Minibinder design against a bacterial nucleotidyltransferase

Target sequence: MTSAFERLLADLSEAGVDYILVGGLAVAFCGHVRATEDVDILVQVDDENLARLLEVLAGFGEGAASGLQADDFTLEEGAIRVVEEFPLDIFTQMSGYRYEDLESMTTTRRVNDHTIRHLNIEGLITLKEESLRDKDQMDVAALRRIQEEEE

Starting binder: QKFRITLIISESAMKKFLEENPDLDEELREFAEKLKKRKAVKAVVNIPEDFDIKEYIDELFKEALKALKKQ

Co-folded model of the target and the binder:
Amino acid sequence: MTSAFERLLADLSEAGVDYILVGGLAVAFCGHVRATEDVDILVQVDDENLARLLEVLAGFGEGAASGLQADDFTLEEGAIRVVEEFPLDIFTQMSGYRYEDLESMTTTRRVNDHTIRHLNIEGLITLKEESLRDKDQMDVAALRRIQEEEE
Amino acid sequence: QKFRITLIISESAMKKFLEENPDLDEELREFAEKLKKRKAVKAVVNIPEDFDIKEYIDELFKEALKALKKQ
């Protein structure tokens, strides 16, 4: 696990941000390791959560995200991409699923002294199974094989 | 139909983009050099939902510059 992502995830967890790690890093945590350079998170759209998130983001990298405001976090189809040492993608919904919809399909992992919350296999398949992208379909196939082995 | 991206680009990320894209349209390069005086760039770009923001990073930066230039 690369240390480049560790500080950001630790800061999110320490600040009590309601987030779920998704995307390639979450797929890797579930056992399908492939190259990924991005951090992808799904966050709860709630005034107090966004305030905590914005404080963490202000300290991320060079502080480029210091100008973000709560009203930048809408529930429309889209993302906020913050490009610092690595790209951070922040979602408020993915394929019509919000934080609350996926909250029960998460698990945690210890990374050094920090607990990281990420989508489990079921959650990742839920997000990716209808995707037309080859990468997503390859992830689904790999995750289903891992899931079958655990049963 | 459209995927809305709020793109935040750090000063270092913009410098790297410009170094890695020597063939960038001269008008866009000149505009981007003026923006470097800001510490960060914030742009909103509307893209087709089938556009892969992780695969087409340079195109996303170019679209961001175009969007800011129109303002």

All structures and effects on binding described here are computed, and none has been tested by experiment.

1. If R4D, K54R and E55Q are engineered into this binder, the target is predicted to find it a far looser partner. The binder's loop residue Lys54 forms salt bridges with target Asp38, Asp40 and Asp89, whereas arginine keeps only the one to Asp40. Gln55 gives up the salt bridge to target Lys135, and Asp4, in the first strand, loses a backbone hydrogen bond to target Glu77. Poorer charge pairing is a plausible cause, though the mutations cannot be judged separately. The starting binder remains the parent sequence.

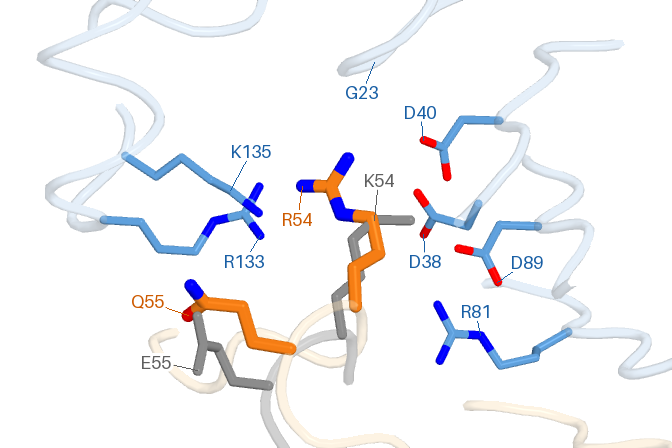
K54R and E55Q near target Asp38, Asp40, Asp89 and Lys135, with old side chains in gray, new ones in orange and target residues in blue. Here and below, any dashes link polar atoms that lie close in one sampled model; only those that persist from model to model count as bonds in the text.

2. Here is the takeaway for F61R: predicted binding deteriorates sharply. Phe61, in the binder's third helix, rests against target Val83, while arginine finds no lasting contact. The binder's loop also loses its bonds to target Arg81 and Asp89. A charged side chain probably makes a poor cover for this nonpolar spot, and the mutation is dropped.

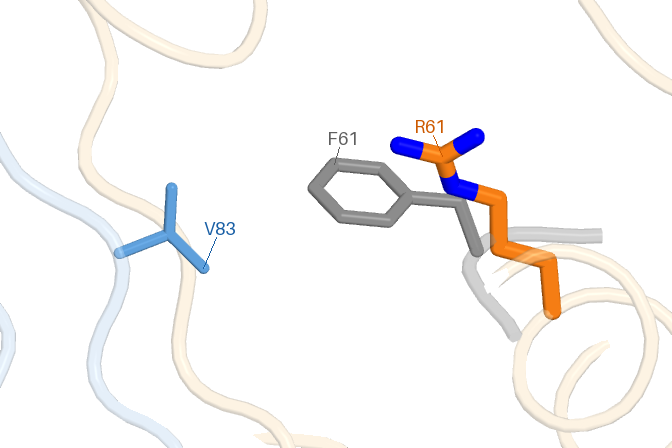
F61R beside target Val83.

3. The binder bearing A13V is predicted to underperform the parent sequence by a wide margin. Ala13, in the first helix, sits against target Val83. Valine touches target Glu84 as well, but binder Ser10 loses a hydrogen bond to the Val83 backbone and binder Ile53 loses its bond to target Arg81. The branched side chain seems too bulky here, so alanine stays.

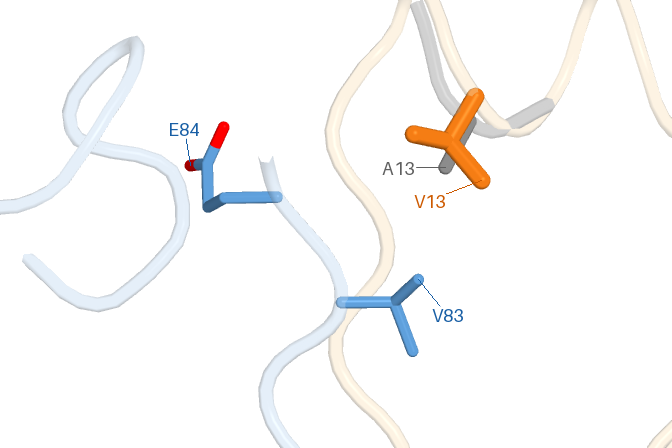
A13V with target Val83 and Glu84.

4. The binder is altered by I8L, S10K and K42D, and its modeled grip is greatly loosened. In the parent sequence, Ile8 nestles among target Ala64, Leu68 and Val82, Ser10 hydrogen-bonds to target Val83, and Lys42, in the second strand, pairs with target Asp72. The variant cannot be placed reliably on the target, so its contacts are unknown. Repulsion between binder Asp42 and target Asp72 is one possible contributor. None of the mutations is kept.

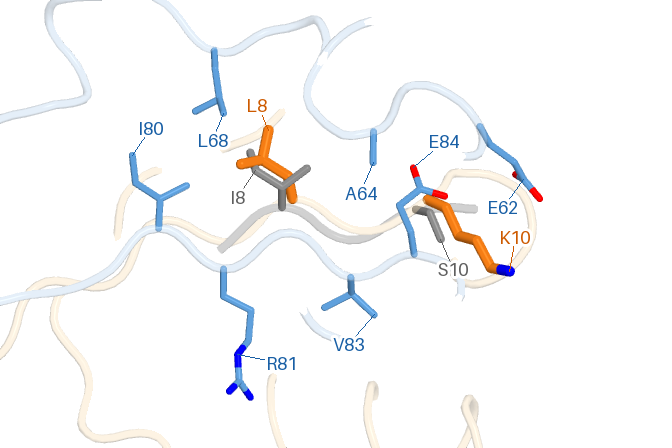
I8L and S10K near target Ala64, Leu68, Val83 and Glu84.

5. According to the structural model, combining F3M, R38N and A40G increases binding. Met3, in the first strand, keeps the phenylalanine's contacts with target Glu77 and Gly78 but not Ala79, and binder Ile5 now lies against Gly78 and Ala79. Binder Glu49 also reaches Glu77. Gly40, in the second strand, largely withdraws from target Ala64, and binder position 38 makes no lasting contact before or after. The first strand may settle more comfortably, but no single mutation can be credited. This variant becomes the parent sequence.

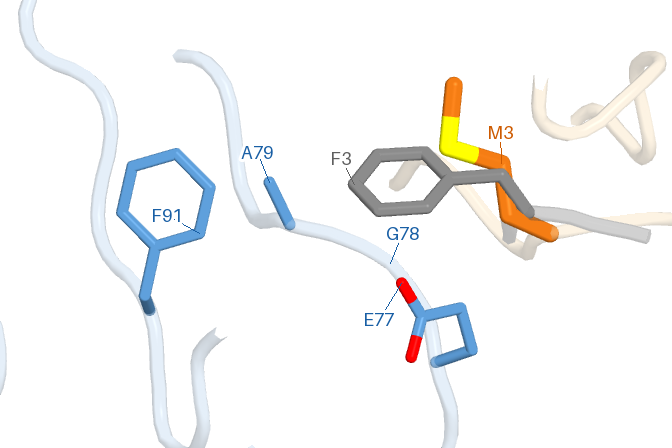
F3M with target Glu77, Gly78, Ala79 and Phe91.

6. If I57A is introduced, the target is expected to find the binder a tighter partner. This third-helix position only grazes target Arg81 with either side chain, and the one addition is binder Asp52 leaning against target Arg133. A smaller residue might let the preceding loop adjust, but the contacts do not really explain the gain. Ala57 joins the parent sequence.

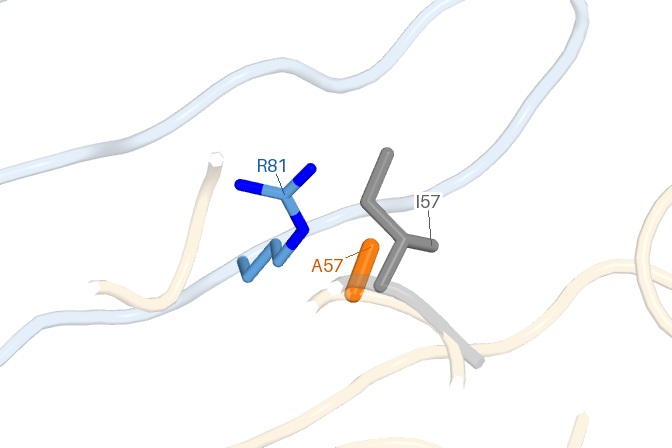
I57A near target Arg81.

7. The takeaway for K2N, T6I and F31I is that predicted binding holds steady. Binder positions 2, in the first strand, and 31, in the second helix, stay clear of the target. Ile6 preserves the threonine's backbone hydrogen bonds to target Ala79 and Arg81 and its contact with Ile80, and also touches target Asp72. The mutations are not carried forward.

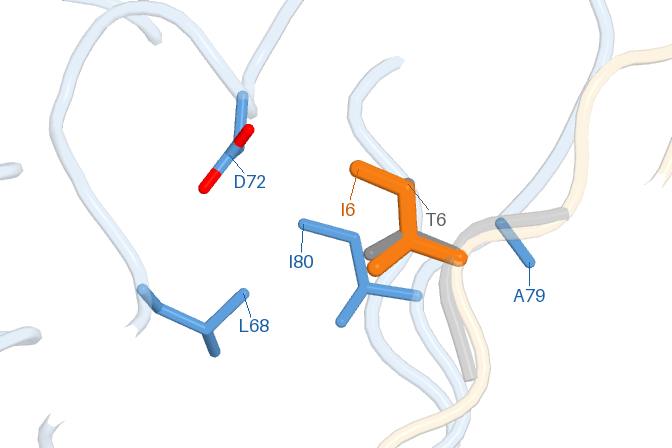
T6I among target Leu68, Asp72, Ala79 and Ile80.

8. The binder bearing D52Y, I53H and K54Y is predicted to underperform the parent sequence. In this loop, Tyr52 trades salt bridges with target Arg133 and Lys135 for packing against target Ala79, Arg81 and Phe91 and a hydrogen bond to Asp89. His53 bonds to Arg133, where isoleucine only brushed Arg81 and Asp89. Tyr54 abandons the target's aspartate cluster altogether. The new contacts apparently fail to repay the lost charge pairs, and the parent's loop is retained.

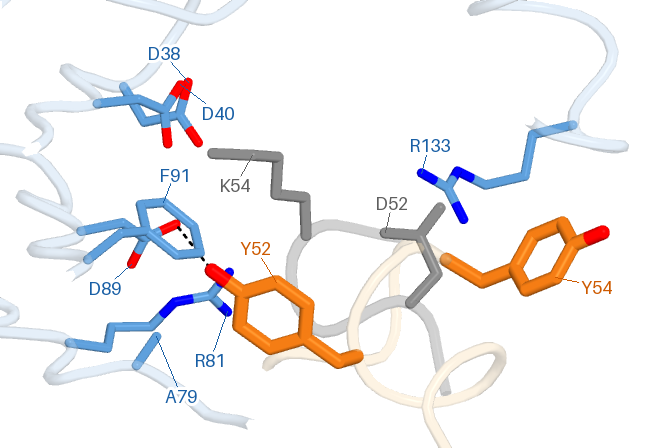
D52Y and K54Y near target Asp38, Asp40, Arg81, Asp89, Phe91 and Arg133.

9. The binder is altered by T6I alone, and its predicted grip stays about as it was. Isoleucine again adds a contact with target Asp72 while the strand pairing persists. Backbone hydrogen bonds need no particular side chain, which may be why these two beta-branched residues serve equally well. Thr6 stays.

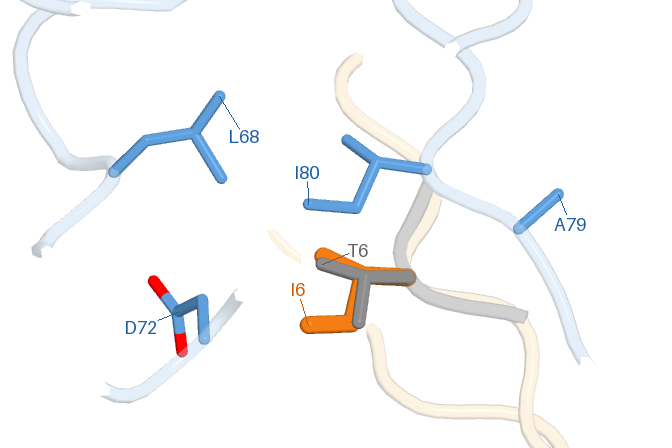
T6I with target Asp72, Ala79 and Ile80.

10. According to the model, E11R leaves binding essentially unaffected. Binder Glu11, in the first helix, hydrogen-bonds through its backbone to target Glu62, despite their like charges. Arginine keeps that bond and removes the like-charge pairing, but forms no salt bridge. The backbone seems to do the work here, and the parent sequence is unchanged.

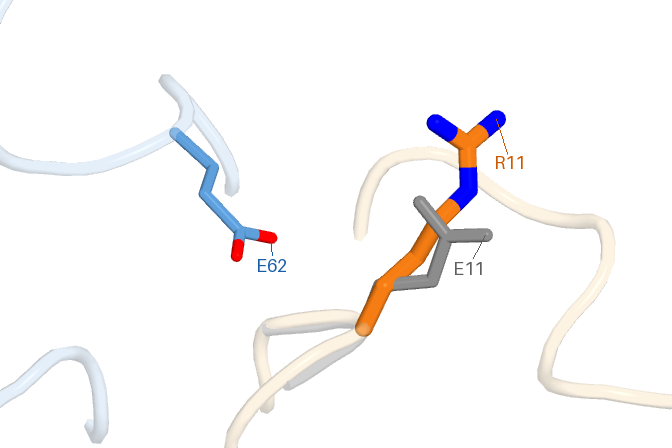
E11R beside target Glu62.

11. If K2N is made on its own, the target is predicted to find the binder much the same partner. Neither lysine nor asparagine engages the target from this end of the first strand, so there is little to gain or lose. Lys2 remains.

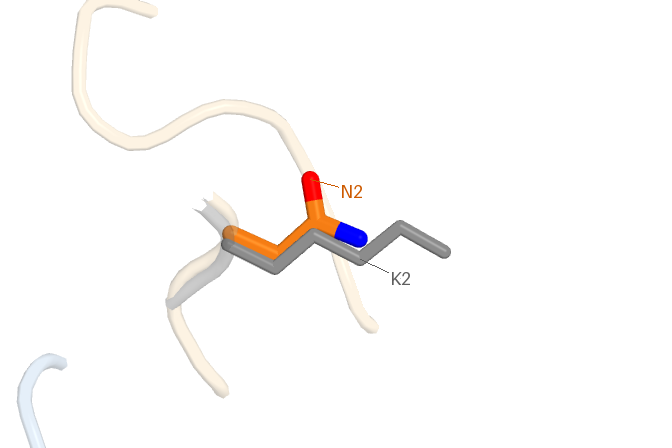
K2N, with no target residue close enough to be drawn.

12. For K42N, the takeaway is that computed binding deteriorates. Binder Lys42 reaches from the second strand to form a salt bridge with target Asp72, while the shorter, neutral asparagine makes no lasting contact. Losing both reach and charge, with nothing in return, probably accounts for the drop. The lysine is kept.

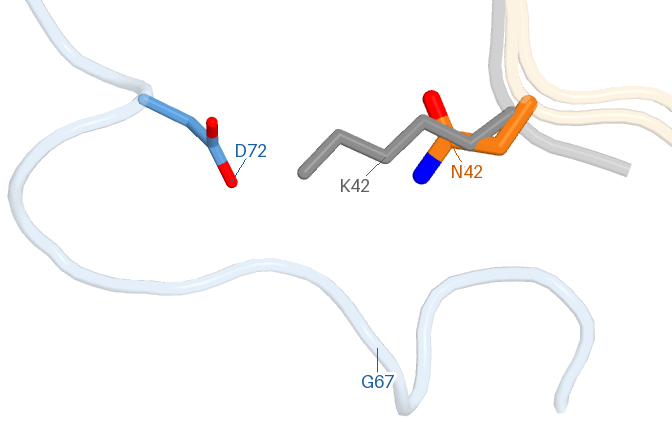
K42N near target Gly67 and Asp72.

13. The binder bearing E11S is expected to perform like the parent sequence. Serine maintains the backbone hydrogen bond to target Glu62. With acidic, basic and small neutral residues now faring alike, the nearby like charges appear to cost little. Glu11 stays.

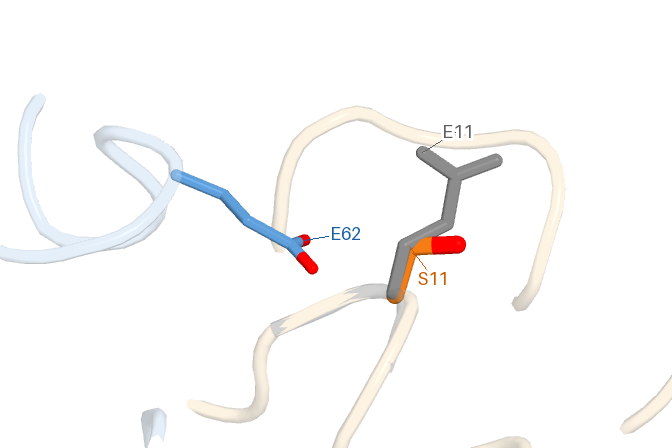
E11S beside target Glu62.

14. The binder is altered by E49S, and its modeled grip is about the same. Glu49, in a binder loop, lies against the similarly charged target Glu77, and serine replaces that contact with a hydrogen bond. The exchange looks chemically favorable, but perhaps counts for little because water competes for such bonds. It is not adopted.

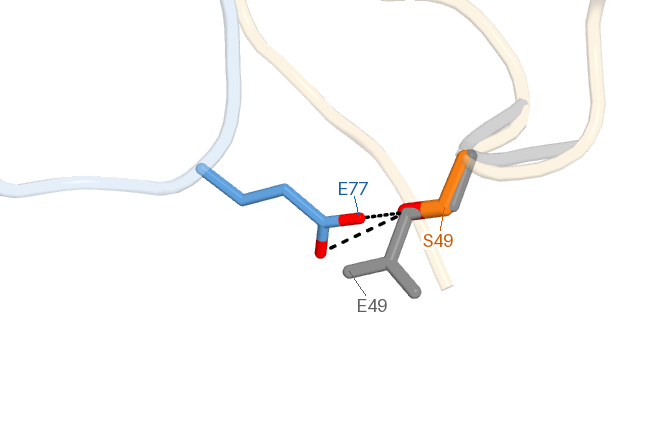
E49S beside target Glu77.

15. According to the structural model, combining I5K, L7S and F61M greatly decreases binding. Lys5 leaves target Gly78 and gains a salt bridge with target Asp89, but comes close to the positively charged Arg81. Ser7 loses most of the leucine's packing against Arg81, binder Thr6 slips off target Ile80, and Met61, like arginine earlier, fails to hold target Val83. Lost nonpolar contact probably outweighs the new charge pair, though each mutation's share is unknown. All are discarded.

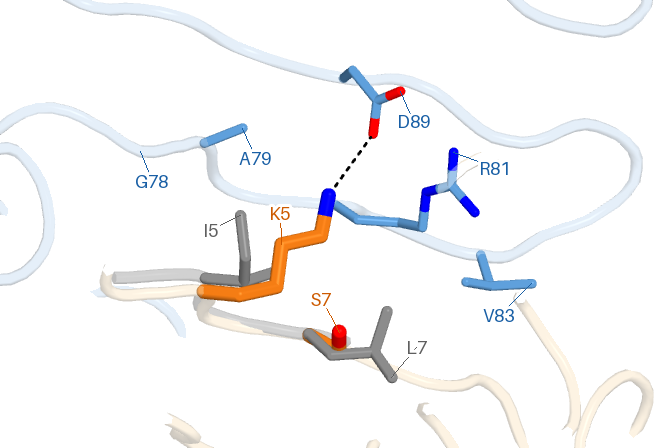
I5K and L7S near target Gly78, Ala79, Arg81, Val83 and Asp89.

16. If Q1H is engineered into the binder, the target is predicted to find it an essentially unchanged partner. The binder's first residue has no sustained contact with the target as either glutamine or histidine. Gln1 is retained.

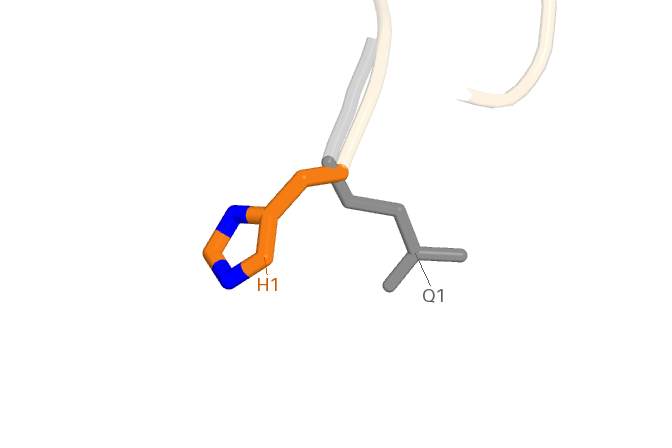
Q1H, with no target residue near enough to be shown.

17. The takeaway for I5V is that predicted binding holds steady. Binder Ile5 lies against target Gly78 and Ala79, whereas the shorter valine merely skims Ala79. That packing therefore seems dispensable, at least when the replacement is nonpolar and suited to a strand. The parent sequence keeps isoleucine.

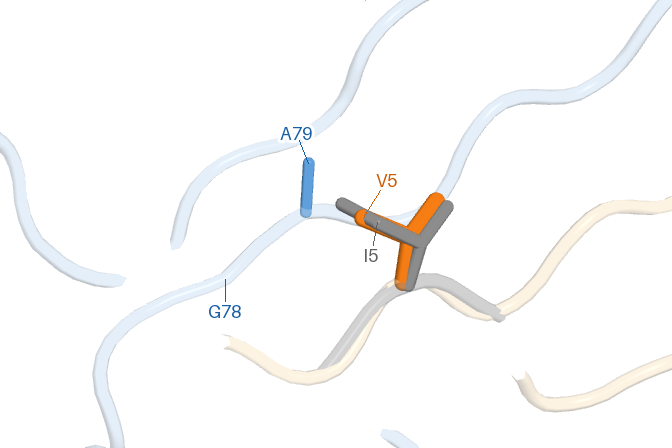
I5V with target Gly78 and Ala79.

18. The binder bearing G40N is predicted to perform like the parent sequence. Binder Gly40 hardly reaches target Ala64, and asparagine instead rests against Gly67 on the same target helix. There appears to be room for a modest side chain but no reward for it, so glycine stays.

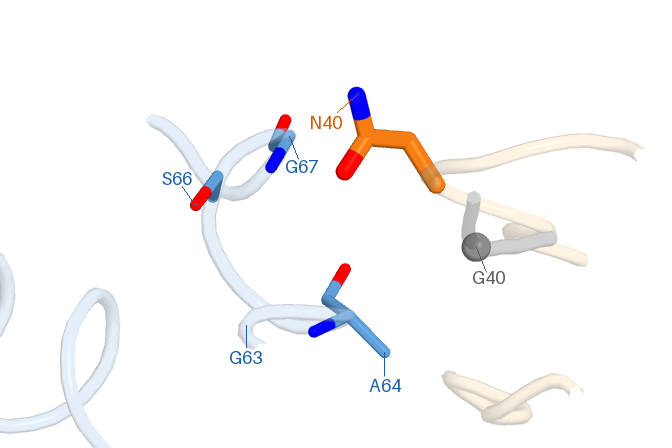
G40N near target Gly63, Ala64, Ser66 and Gly67.

19. The binder is altered by I8T, E11Q and K42Q, and its predicted grip is kept roughly as it was. Thr8 retains the strand pairing and the contacts with target Ala64, Ala65 and Leu68, though not Val82. Gln11 keeps the backbone bond to target Glu62. Gln42 loses the salt bridge and only brushes target Gly67, Leu68 and Asp72. Meanwhile, binder Ser10 and Ile53 gain hydrogen bonds to target Glu84 and Arg81, respectively. These gains, or glutamine's greater reach, may explain why this variant fares better than K42N. The mutations are not adopted.

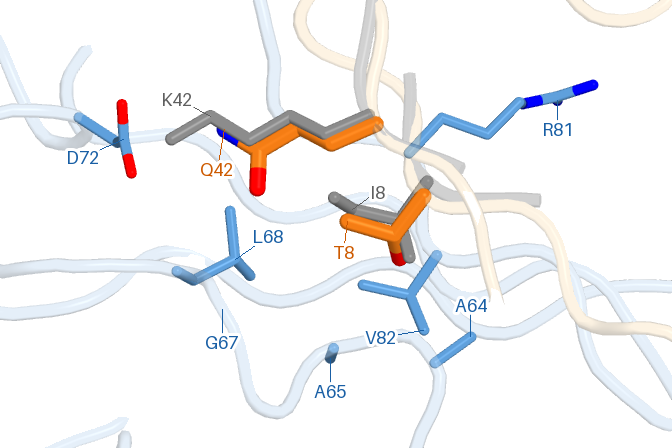
I8T and K42Q among target Ala64, Leu68, Asp72 and Val82.

The best design is the one from trial 6, which carries F3M, R38N, A40G and I57A. It is predicted to bind better than the starting binder, and its interface is modeled with confidence.

Final binder: QKMRITLIISESAMKKFLEENPDLDEELREFAEKLKKNKGVKAVVNIPEDFDIKEYADELFKEALKALKKQ

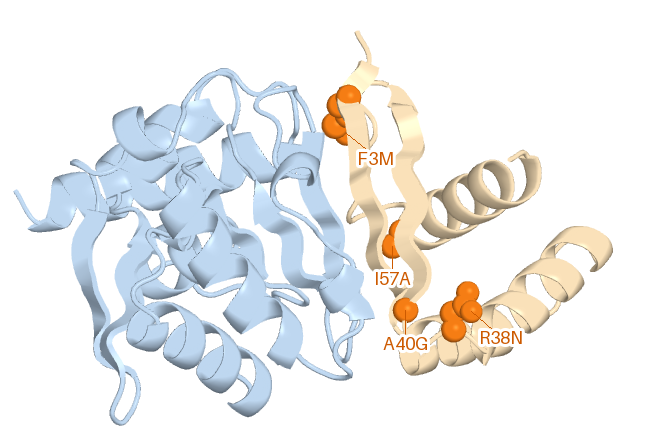
The final complex, with the target in pale blue, the binder in pale orange and side chains that differ from the start as orange spheres.

For this target, the predictions favor a binder strand that pairs, through the backbones of positions 4, 6, 8 and 10, with the target from Glu77 to Val83. Beta-branched residues suit binder positions 6 and 8, and Leu7 supplies packing against target Arg81. Around target Val83, the models prefer a small residue at binder position 13 and phenylalanine at 61; valine at the former or arginine at the latter is best avoided. Binder Ser10 and Ser12 add hydrogen bonds to target Val83 and Glu62, respectively.

The predictions also favor matched charges: binder Lys54 at target Asp38, Asp40 and Asp89, and binder Asp52 at target Arg133 and Lys135, although these were changed only alongside other mutations. Lysine is the safest choice opposite target Asp72 at binder position 42, where asparagine fares worse and glutamine is tolerated in one combination. Alanine is preferred to isoleucine at position 57, and Met3, Asn38 and Gly40 are supported only as a group. Binder positions 1, 2, 11 and 49 accept the substitutions tried, and extra contacts alone are a poor guide to predicted binding when they come at the expense of the packing and charge pairs already in place.